# Reading a nanobody interface on an actinomycete receiver domain

The starting design is a 117-residue nanobody whose three binding loops, CDR1 to CDR3, rest against a helical surface of the target, a cyclic-phosphate processing Receiver domain-containing protein from Actinomycetes. Every structure here is computed, and every outcome comes from comparing predicted interfaces rather than from measurement.

Target: MTPPKIVLVDDLRSFTDGTVAEIARTSAAGVQLLTTLGAGRIDELWLDHDLGGDDTIWPVVAVLEEAAFTGNPLTIGVVHIHSANPPGAARISQALTRWGYTVRVVSGSPRVGYLADNPPSA

Starting binder: QVQLVESGGGLVQSGDSLRLSCTASGRTFIGYAMGWYRQAPGKRRELVADIGTLGNTKYADSVKGRFTISRDNTKDTVYLQMNSLKPEDTAVYYCNAYIFDRSERYWGKGTQVTVSS

Modelled complex:
């Protein structure tokens, strides 16, 4: 039995439930990560819309869209859109669903959050 | 708005090569493809080749191995190298841009390619 392959693209948040995931903190890192994974299966892909400053998820979404457009979509079990930007989340969901990906919009998952329980270092 | 300017069409003989180019200008988009469609008299416009900004390509079966699409992202330009041309390649060739997240297409005015036997 192979452990699930889980990817999170989020500038600040992490899994707080012990889930092991590959994490990208910027759109550029997310593009690189998906390109490196290549044709491999991704069981869960978690996307945040806003990635700090002017950075957004749209370059990562474009990887999925271009792959589908050329006839070789990435193999993804489910894309979770976890964003505090409802119009952005809706746009991503609409775009990726159009290309045939399985998408769920989540508005506050207990699995993903800030690691704020740890005291800040001084 | 995206504006597309094609060049490189002409009259050639069977077996010759020809290179088309298309430059995009205007508003830029993050996720899009550029490519070529063609339309022969009395026929529907058909895909020839597409290329995305990441370099992924798609070709019509009828041109595989003979045509090569490429892109120079620094110039917003795509090229179609057409080798081993046949009379059935005779058509108007249209540059196309397809915007992934909007499902919008933009078209050039077309350039005539005529292949005599």
């Amino acid at each position: 039995m192979t452990p699930p392959k889980i990817v999170l693209v989020d500038d600040l948040r992490s899994f707080t439930d012990g889930t092991v995931a590959e994490i990208a903190r910027t759109s550029a890192a997310g593009v690189q990560l998906l390109t490196t994974l290549g044709a491999g299966r991704i069981d869960e892909l978690w996307l945040d819309h806003d990635l700090g400053g002017d950075d957004t998820i749209w370059p990562v979404v474009a990887v999925l869209e271009e792959a589908a457009f050329t006839g070789n979509p990435l193999t993804i079990g489910v894309v979770h859109i976890h964003s505090a930007n409802p119009p952005g989340a809706a746009r991503i969901s609409q775009a990726l669903t159009r290309w045939g990906y399985t998408v769920r919009v989540v508005s506050g998952s207990p699995r993903v959050g800030y690691l704020a329980d740890n005291p800040p270092s001084a | 708005q995206v504006q597309l300017v094609e060049s490189g069409g002409g009259l050639v003989q069977s077996g010759d090569s020809l290179r088309l180019s298309c430059t995009a200008s205007g508003r830029t988009f993050i996720g899009y493809a550029m490519g070529w469609y063609r339309q022969a008299p009395g026929k529907r416009r058909e895909l020839v080749a597409d290329i995305g900004t990441l370099g992924n390509t798609k070709y019509a079966d009828s041109v595989k191995g003979r045509f090569t699409i490429s892109r120079d992202n620094t110039k917003d330009t795509v090229y179609l190298q057409m080798n081993s041309l046949k009379p059935e390649d005779t058509a108007v060739y249209y540059c196309n841009a397809y915007i992934f997240d909007r499902s919008e297409r933009y078209w050039g005015k077309g350039t005539q390619v005529t292949v005599s036997s």

Numbering runs sequentially along each chain, not by an antibody scheme. In CDR1, Ile30 lies against target Trp58 and Pro59. CDR2 forms hydrogen bonds with target Glu66, while CDR3 sets Tyr98 and Phe100 against target Phe69 and Trp99. Each mutant is made from the running best, initially this design, and compared with it.

## Gly31Glu and Phe100Trp

Binder Gly31 grazes target Ala62, and binder Phe100 rests on target Glu65, Glu66, Phe69 and Trp99. Do Gly31Glu and Phe100Trp tighten or loosen the modelled complex?

They loosen it greatly in the prediction, leaving no reliable placement for the binder. Tryptophan may be too bulky, or glutamate unwelcome near an acidic helix; the pair cannot tell us which.

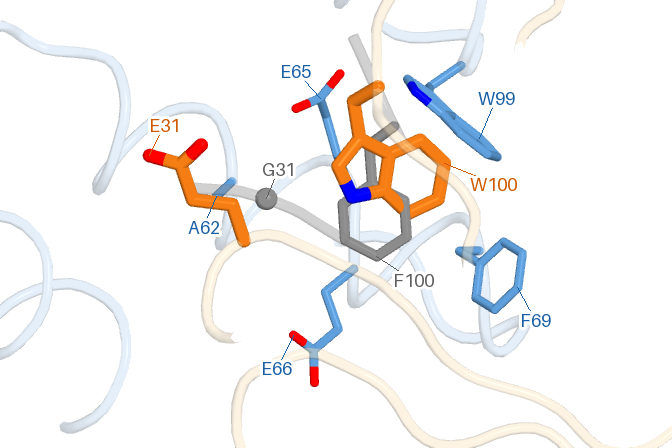
Phe100Trp and Gly31Glu are laid onto the earlier pose, with old side chains gray, new ones orange, and target Ala62, Glu66, Phe69 and their neighbours blue. Here and below, any dashes link polar atoms that lie close in one sampled model; a bond that most other predictions lack is treated as absent in the text.

## Leu54Val and Asp101Ser

Binder Leu54 touches target Val63 and Glu66. Binder Asp101 meets target Trp58, Glu65 and Arg98 and forms a salt bridge with target Arg91. Which way does binding move with Leu54Val and Asp101Ser?

Predicted binding moves steeply downward. The pose is too uncertain to show new contacts or implicate either substitution.

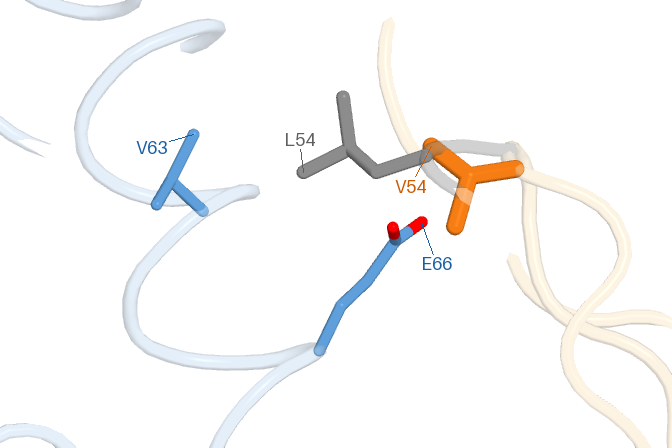
Leu54Val is shown beside target Val63 and Glu66.

## Tyr98Leu and Ser103Arg

In CDR3, Tyr98 leans on target Phe69 and Trp99, while Ser103 just brushes target Arg98. In short, what should we expect of Tyr98Leu with Ser103Arg?

They are expected to diminish binding severely, and no dependable pose emerges. Losing an aromatic ring could be responsible, as could placing a positive charge near target Arg98.

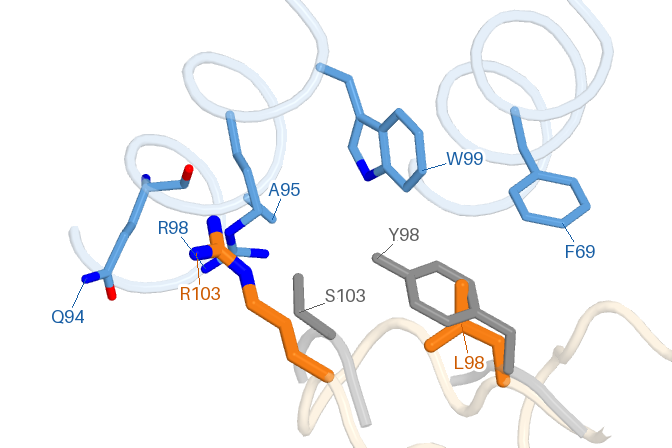
Tyr98Leu and Ser103Arg are overlaid on the earlier pose near target Phe69, Arg98 and Trp99.

## Ala33Leu and Phe100Glu

Ala33 in CDR1 and Phe100 in CDR3 both touch target Phe69. If Ala33Leu and Phe100Glu were made, would binding suffer?

Yes, predicted binding would suffer badly, with the binder's position left unresolved. The new glutamate could be repelled by target Glu65 and Glu66, though leucine might also crowd a space that suits alanine.

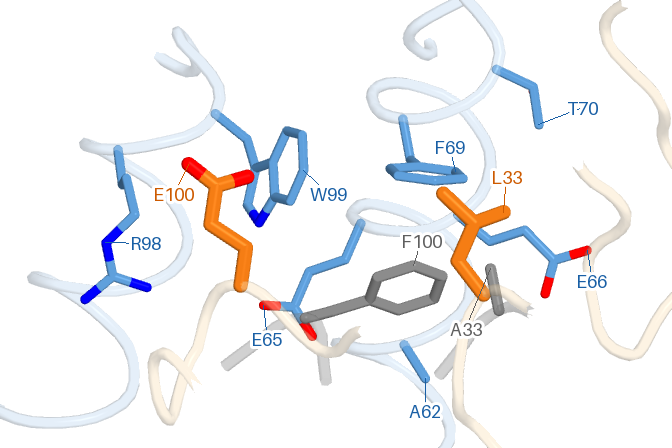
Phe100Glu and Ala33Leu are overlaid on the earlier pose near target Glu65, Glu66 and Phe69.

## Leu54Asn, Asn56Ser and Phe100Arg

Binder Leu54, Asn56 and Phe100 all contact target Glu66, with Asn56 also reaching target Thr70. What do Leu54Asn, Asn56Ser and Phe100Arg do to binding?

They greatly impair computed binding, and no trustworthy pose remains. Arginine might seem a natural partner for glutamates, but this mutant gives up two hydrophobic side chains, which may cost more than charge can repay.

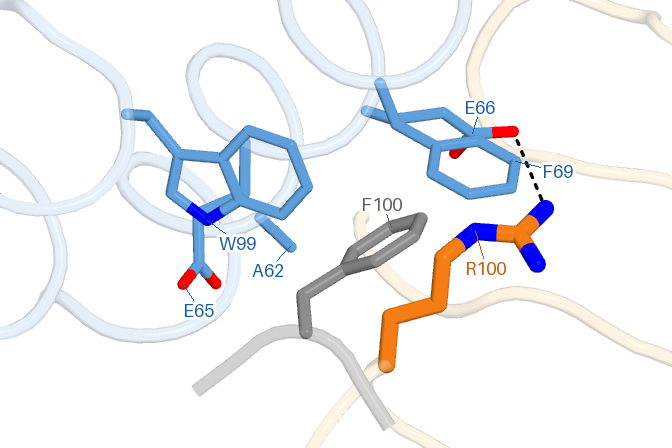
Phe100Arg is shown with target Glu65, Glu66, Phe69 and Trp99.

## Asp101Gly

Binder Asp101 has its salt bridge to target Arg91, contact with target Trp58, and backbone hydrogen bonds to target Glu65 and Arg98. Is it true that the Asp101Gly mutant binds more poorly?

No, it is predicted to bind more strongly, and it becomes the running best. Gly101 only skims target Glu65, and the pose shifts. Binder Ile30 leaves target Trp58 and Pro59 for target Ala28, Val31 and Gln32, while binder Ala33 parts from target Phe69. Glycine's flexibility may let the binder settle into a better seat, so a residue with many contacts is not necessarily helping.

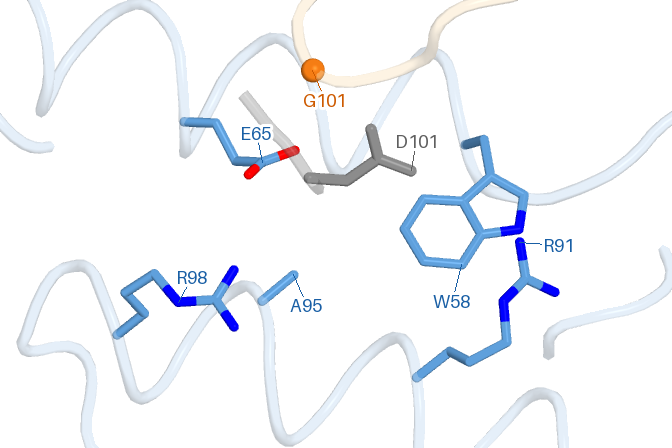
Asp101Gly is shown with target Trp58, Glu65, Arg91 and Arg98.

## Tyr32Arg and Phe100Thr

In the shifted pose, binder Tyr32 has no consistent partner, and binder Phe100 covers target Glu65, Glu66 and Phe69. Do Tyr32Arg and Phe100Thr make the complex tighter or looser?

The modelled complex is far looser, with no credible arrangement. Threonine probably cannot cover what the ring does, although the CDR1 substitution may contribute.

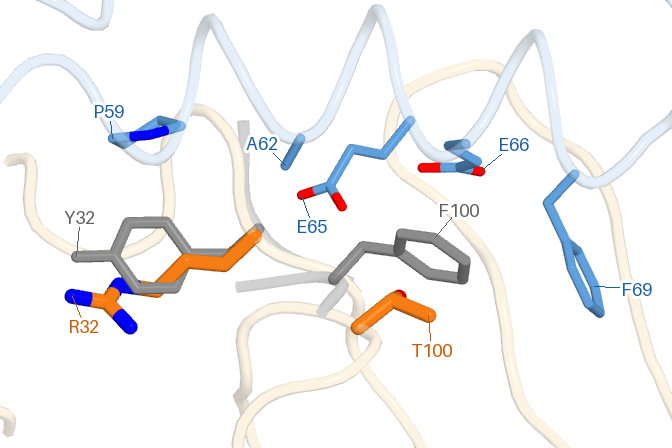
Phe100Thr and Tyr32Arg are overlaid on the earlier pose near target Pro59, Glu66 and Phe69.

## Ile99Glu and Arg102Tyr

In CDR3, Ile99 now sits on target Trp58 and Pro59. Binder Arg102 also touches that tryptophan, close to the like charge of target Arg91. In which direction do Ile99Glu and Arg102Tyr take binding?

Predicted binding falls sharply, and the pose becomes uncertain. Any relief of charge repulsion seems outweighed, perhaps by putting glutamate on a nonpolar patch.

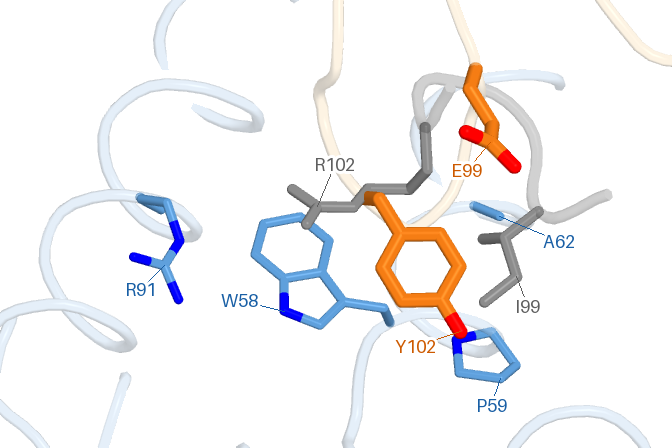
Arg102Tyr and Ile99Glu are shown with target Trp58, Pro59 and Arg91.

## Ile99Glu

Here binder Arg102 stays, and only the isoleucine on target Trp58 and Pro59 changes. What is the expected effect of Ile99Glu alone?

It is expected to weaken binding drastically, again without a reliable pose. This substitution is enough to do the damage, probably because those two rings offer a carboxylate little in exchange for the water it must shed.

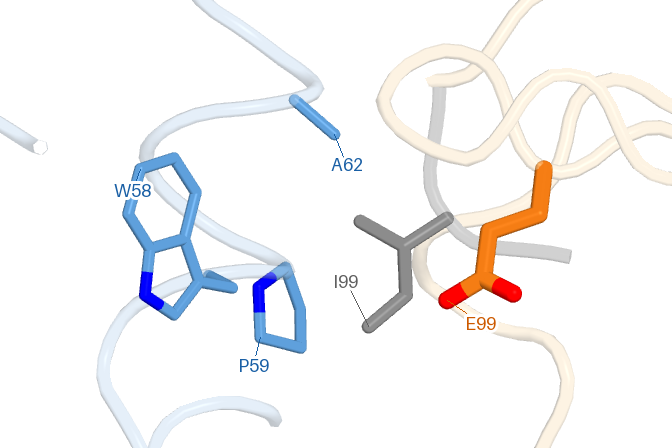
Ile99Glu is shown beside target Trp58, Pro59 and Ala62.

## Thr28Leu, Ile30Thr and Leu54Val

Binder Thr28 grazes target Ala28, binder Ile30 meets target Ala28, Val31 and Gln32, and binder Leu54 lies against target Glu66 and Ala67. Would binding suffer with Thr28Leu, Ile30Thr and Leu54Val?

Yes, predicted binding would suffer. Binder Leu28 settles against target Ala28, but Thr30 loses target Gln32. Binder Val54 lacks leucine's backbone hydrogen bond to target Glu66, although binder Thr53 and Asn56 gain hydrogen bonds to that glutamate. Reduced hydrophobic coverage at 30 and 54 may outweigh the gains.

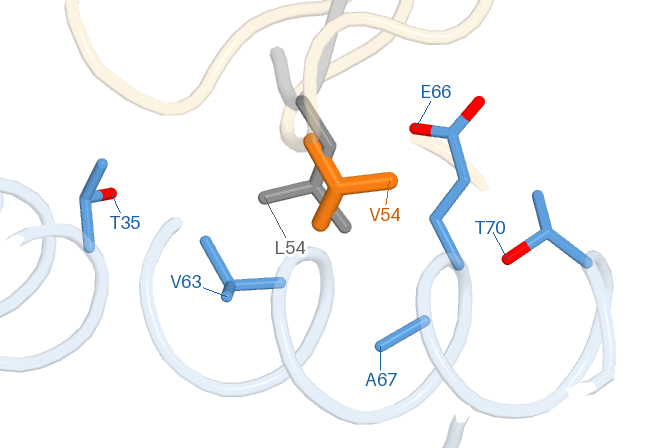
Leu54Val is shown with target Val63, Glu66 and Ala67.

## Asn56Arg, Glu104Pro and Arg105Pro

Binder Asn56 touches target Thr70, while Glu104 and Arg105 in CDR3 make no lasting contact. How do Asn56Arg, Glu104Pro and Arg105Pro affect binding?

They severely impair modelled binding. Yet binder Arg56 keeps target Thr70 and adds a salt bridge to target Glu66, to which binder Thr53 gains a hydrogen bond. These contacts do not explain the loss; consecutive prolines may strain CDR3.

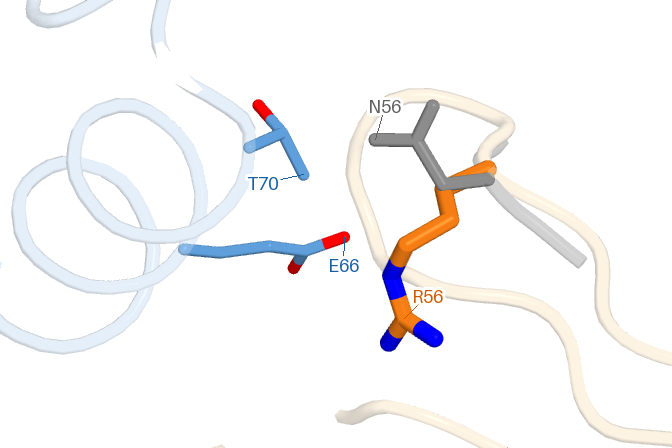
Asn56Arg is shown beside target Glu66 and Thr70.

## Thr53Tyr and Phe100Leu

Binder Thr53 makes a backbone hydrogen bond to target Glu66, and binder Phe100 spans target Glu65, Glu66 and Phe69. Does a mutant with Thr53Tyr and Phe100Leu bind more poorly than the running best?

No, its predicted binding is stronger, and both substitutions are carried forward with Asp101Gly. Binder Tyr53 keeps the backbone bond and reaches target Val31 and Val63, while binder Gly55 and Asn56 gain backbone bonds to target Glu66. Binder Leu100 touches only that glutamate. Tyrosine's cover of the valines plausibly drives the gain, but neither substitution is tested alone.

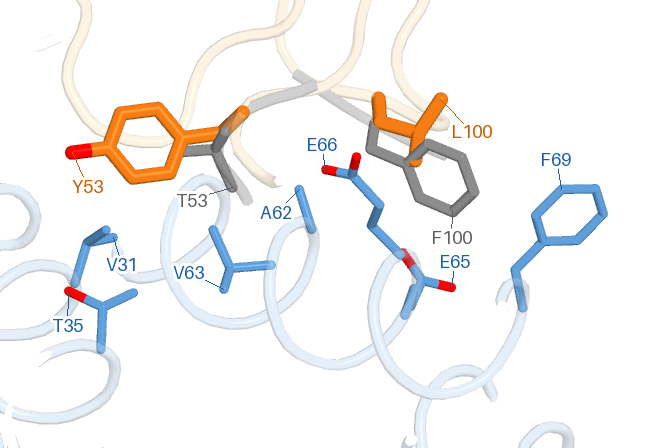
Thr53Tyr and Phe100Leu are shown with target Val31, Val63, Glu66 and Phe69.

## Ile30Ala and Tyr32His

In CDR1, Ile30 rests on target Ala28, Val31 and Gln32, and Tyr32 now meets target Pro59. Will Ile30Ala and Tyr32His tighten the complex or loosen it?

They loosen the predicted complex greatly, and the binder cannot be placed with confidence. Both side chains shrink, so CDR1 may lose too much nonpolar contact.

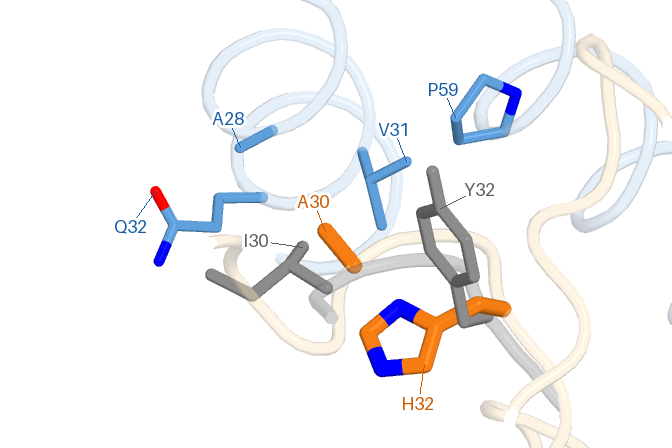
Ile30Ala and Tyr32His are overlaid on the earlier pose near target Ala28, Val31, Gln32 and Pro59.

## Ile99Leu

Binder Ile99 still lies on target Trp58 and Pro59. Which way, if any, does Ile99Leu move binding?

Computed binding stays about level, so the running best keeps isoleucine. Leucine holds both contacts and adds target Ala62, while binder Asn56 loses target Phe69. The patch apparently accepts either shape of aliphatic side chain.

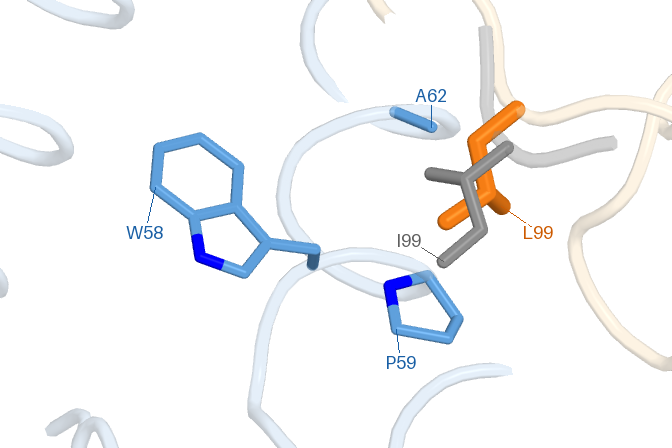
Ile99Leu is shown beside target Trp58, Pro59 and Ala62.

## Leu100Tyr

Binder Leu100 rests against target Glu66 alone. Briefly, what effect should Leu100Tyr have?

It is expected to diminish binding greatly. Tyrosine reaches target Phe69, and other contacts appear, including a hydrogen bond from binder Asn56 to target Thr70. However, binder Gly55 and Asn56 lose their backbone bonds to target Glu66, and binder Ile30 loses target Gln32. The hydroxyl may be poorly accommodated, but the contacts do not explain so large a drop.

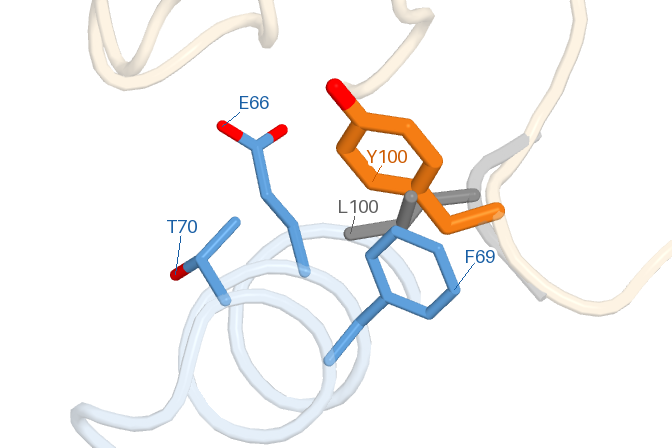
Leu100Tyr is shown with target Glu66, Phe69 and Thr70, the old binder laid onto the new pose.

## Asn56Arg, Ile99Leu and Leu100Phe

Binder Asn56 contacts target Glu66, Phe69 and Thr70; binder Ile99 covers target Trp58 and Pro59; binder Leu100 meets target Glu66. If we made Asn56Arg, Ile99Leu and Leu100Phe, would binding suffer?

No, predicted binding would improve, and this mutant becomes the running best. Binder Arg56 lies along target Phe69 and Thr70, binder Leu99 adds target Ala62, and binder Phe100 spans target Ala62, Glu65, Glu66 and Phe69.

Since Ile99Leu alone changes little, the gain probably involves the restored ring, the arginine or both. The backbone bonds from binder positions 55 and 56 and the contact with target Gln32 disappear here too, so their loss alone is unlikely to explain Leu100Tyr.

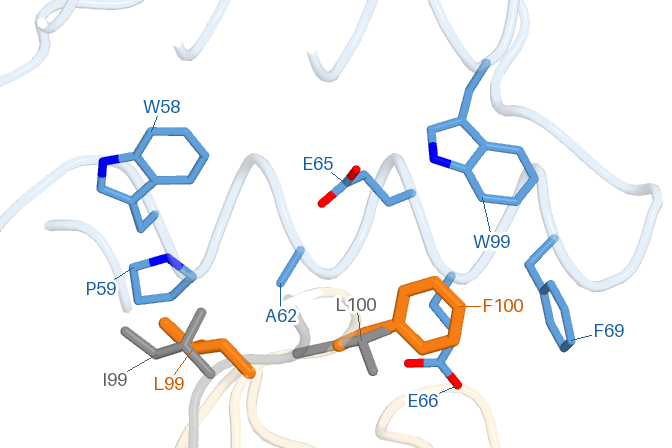
Leu100Phe and Ile99Leu are shown with target Trp58, Pro59, Ala62, Glu66 and Phe69.

## Leu54Gly and Phe100Val

Binder Leu54 covers target Val63, Glu66 and Ala67, and binder Phe100 lies along the same helix from target Ala62 to Phe69. What do Leu54Gly and Phe100Val do to binding?

They impair predicted binding severely and leave no dependable pose, so neither is kept. Trimming both side chains presumably removes much of the hold on this helix.

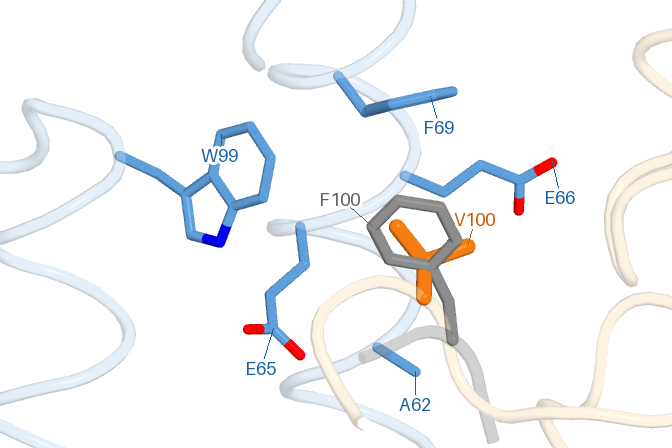
Phe100Val is shown with target Ala62, Glu65, Glu66 and Phe69.

## What this target wants from a binder

The best design overall carries Thr53Tyr, Asn56Arg, Ile99Leu and Asp101Gly. Its interface is confidently modelled, and it is predicted to bind far better than the starting design.

Final binder: QVQLVESGGGLVQSGDSLRLSCTASGRTFIGYAMGWYRQAPGKRRELVADIGYLGRTKYADSVKGRFTISRDNTKDTVYLQMNSLKPEDTAVYYCNAYLFGRSERYWGKGTQVTVSS

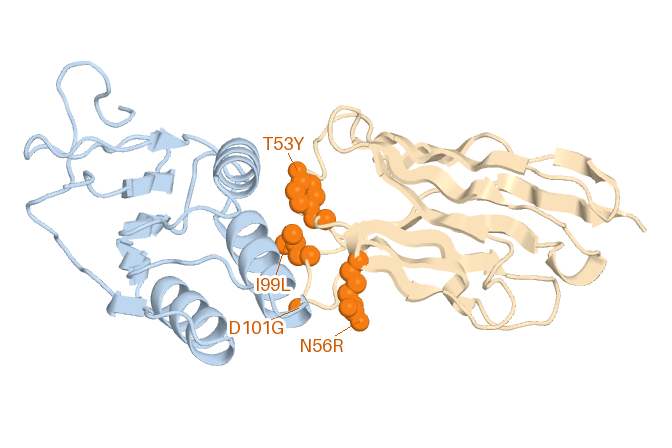
The final complex shows the target in pale blue and the binder in pale orange, with side chains that differ from the start as orange spheres.

The predictions favor broad hydrophobic coverage of the target's helices. In CDR1, Ile30 meets target Ala28 and Val31. In CDR2, the ring of Tyr53 covers target Val31, Thr35 and Val63, with aliphatic Leu54 beside it, and both make backbone hydrogen bonds to target Glu66. The long side chain of binder Arg56 rests on target Phe69 and Thr70, though its own contribution is not isolated.

In CDR3, they favor isoleucine or leucine at 99, phenylalanine at 100 with leucine tolerated, and glycine at 101, even at the price of a salt bridge. They argue most directly against glutamate at 99 and tyrosine at 100. Less certainly, because these substitutions come in combinations, they discourage smaller side chains at 30 and 54, small or charged residues or tryptophan at 100, and prolines at 104 and 105.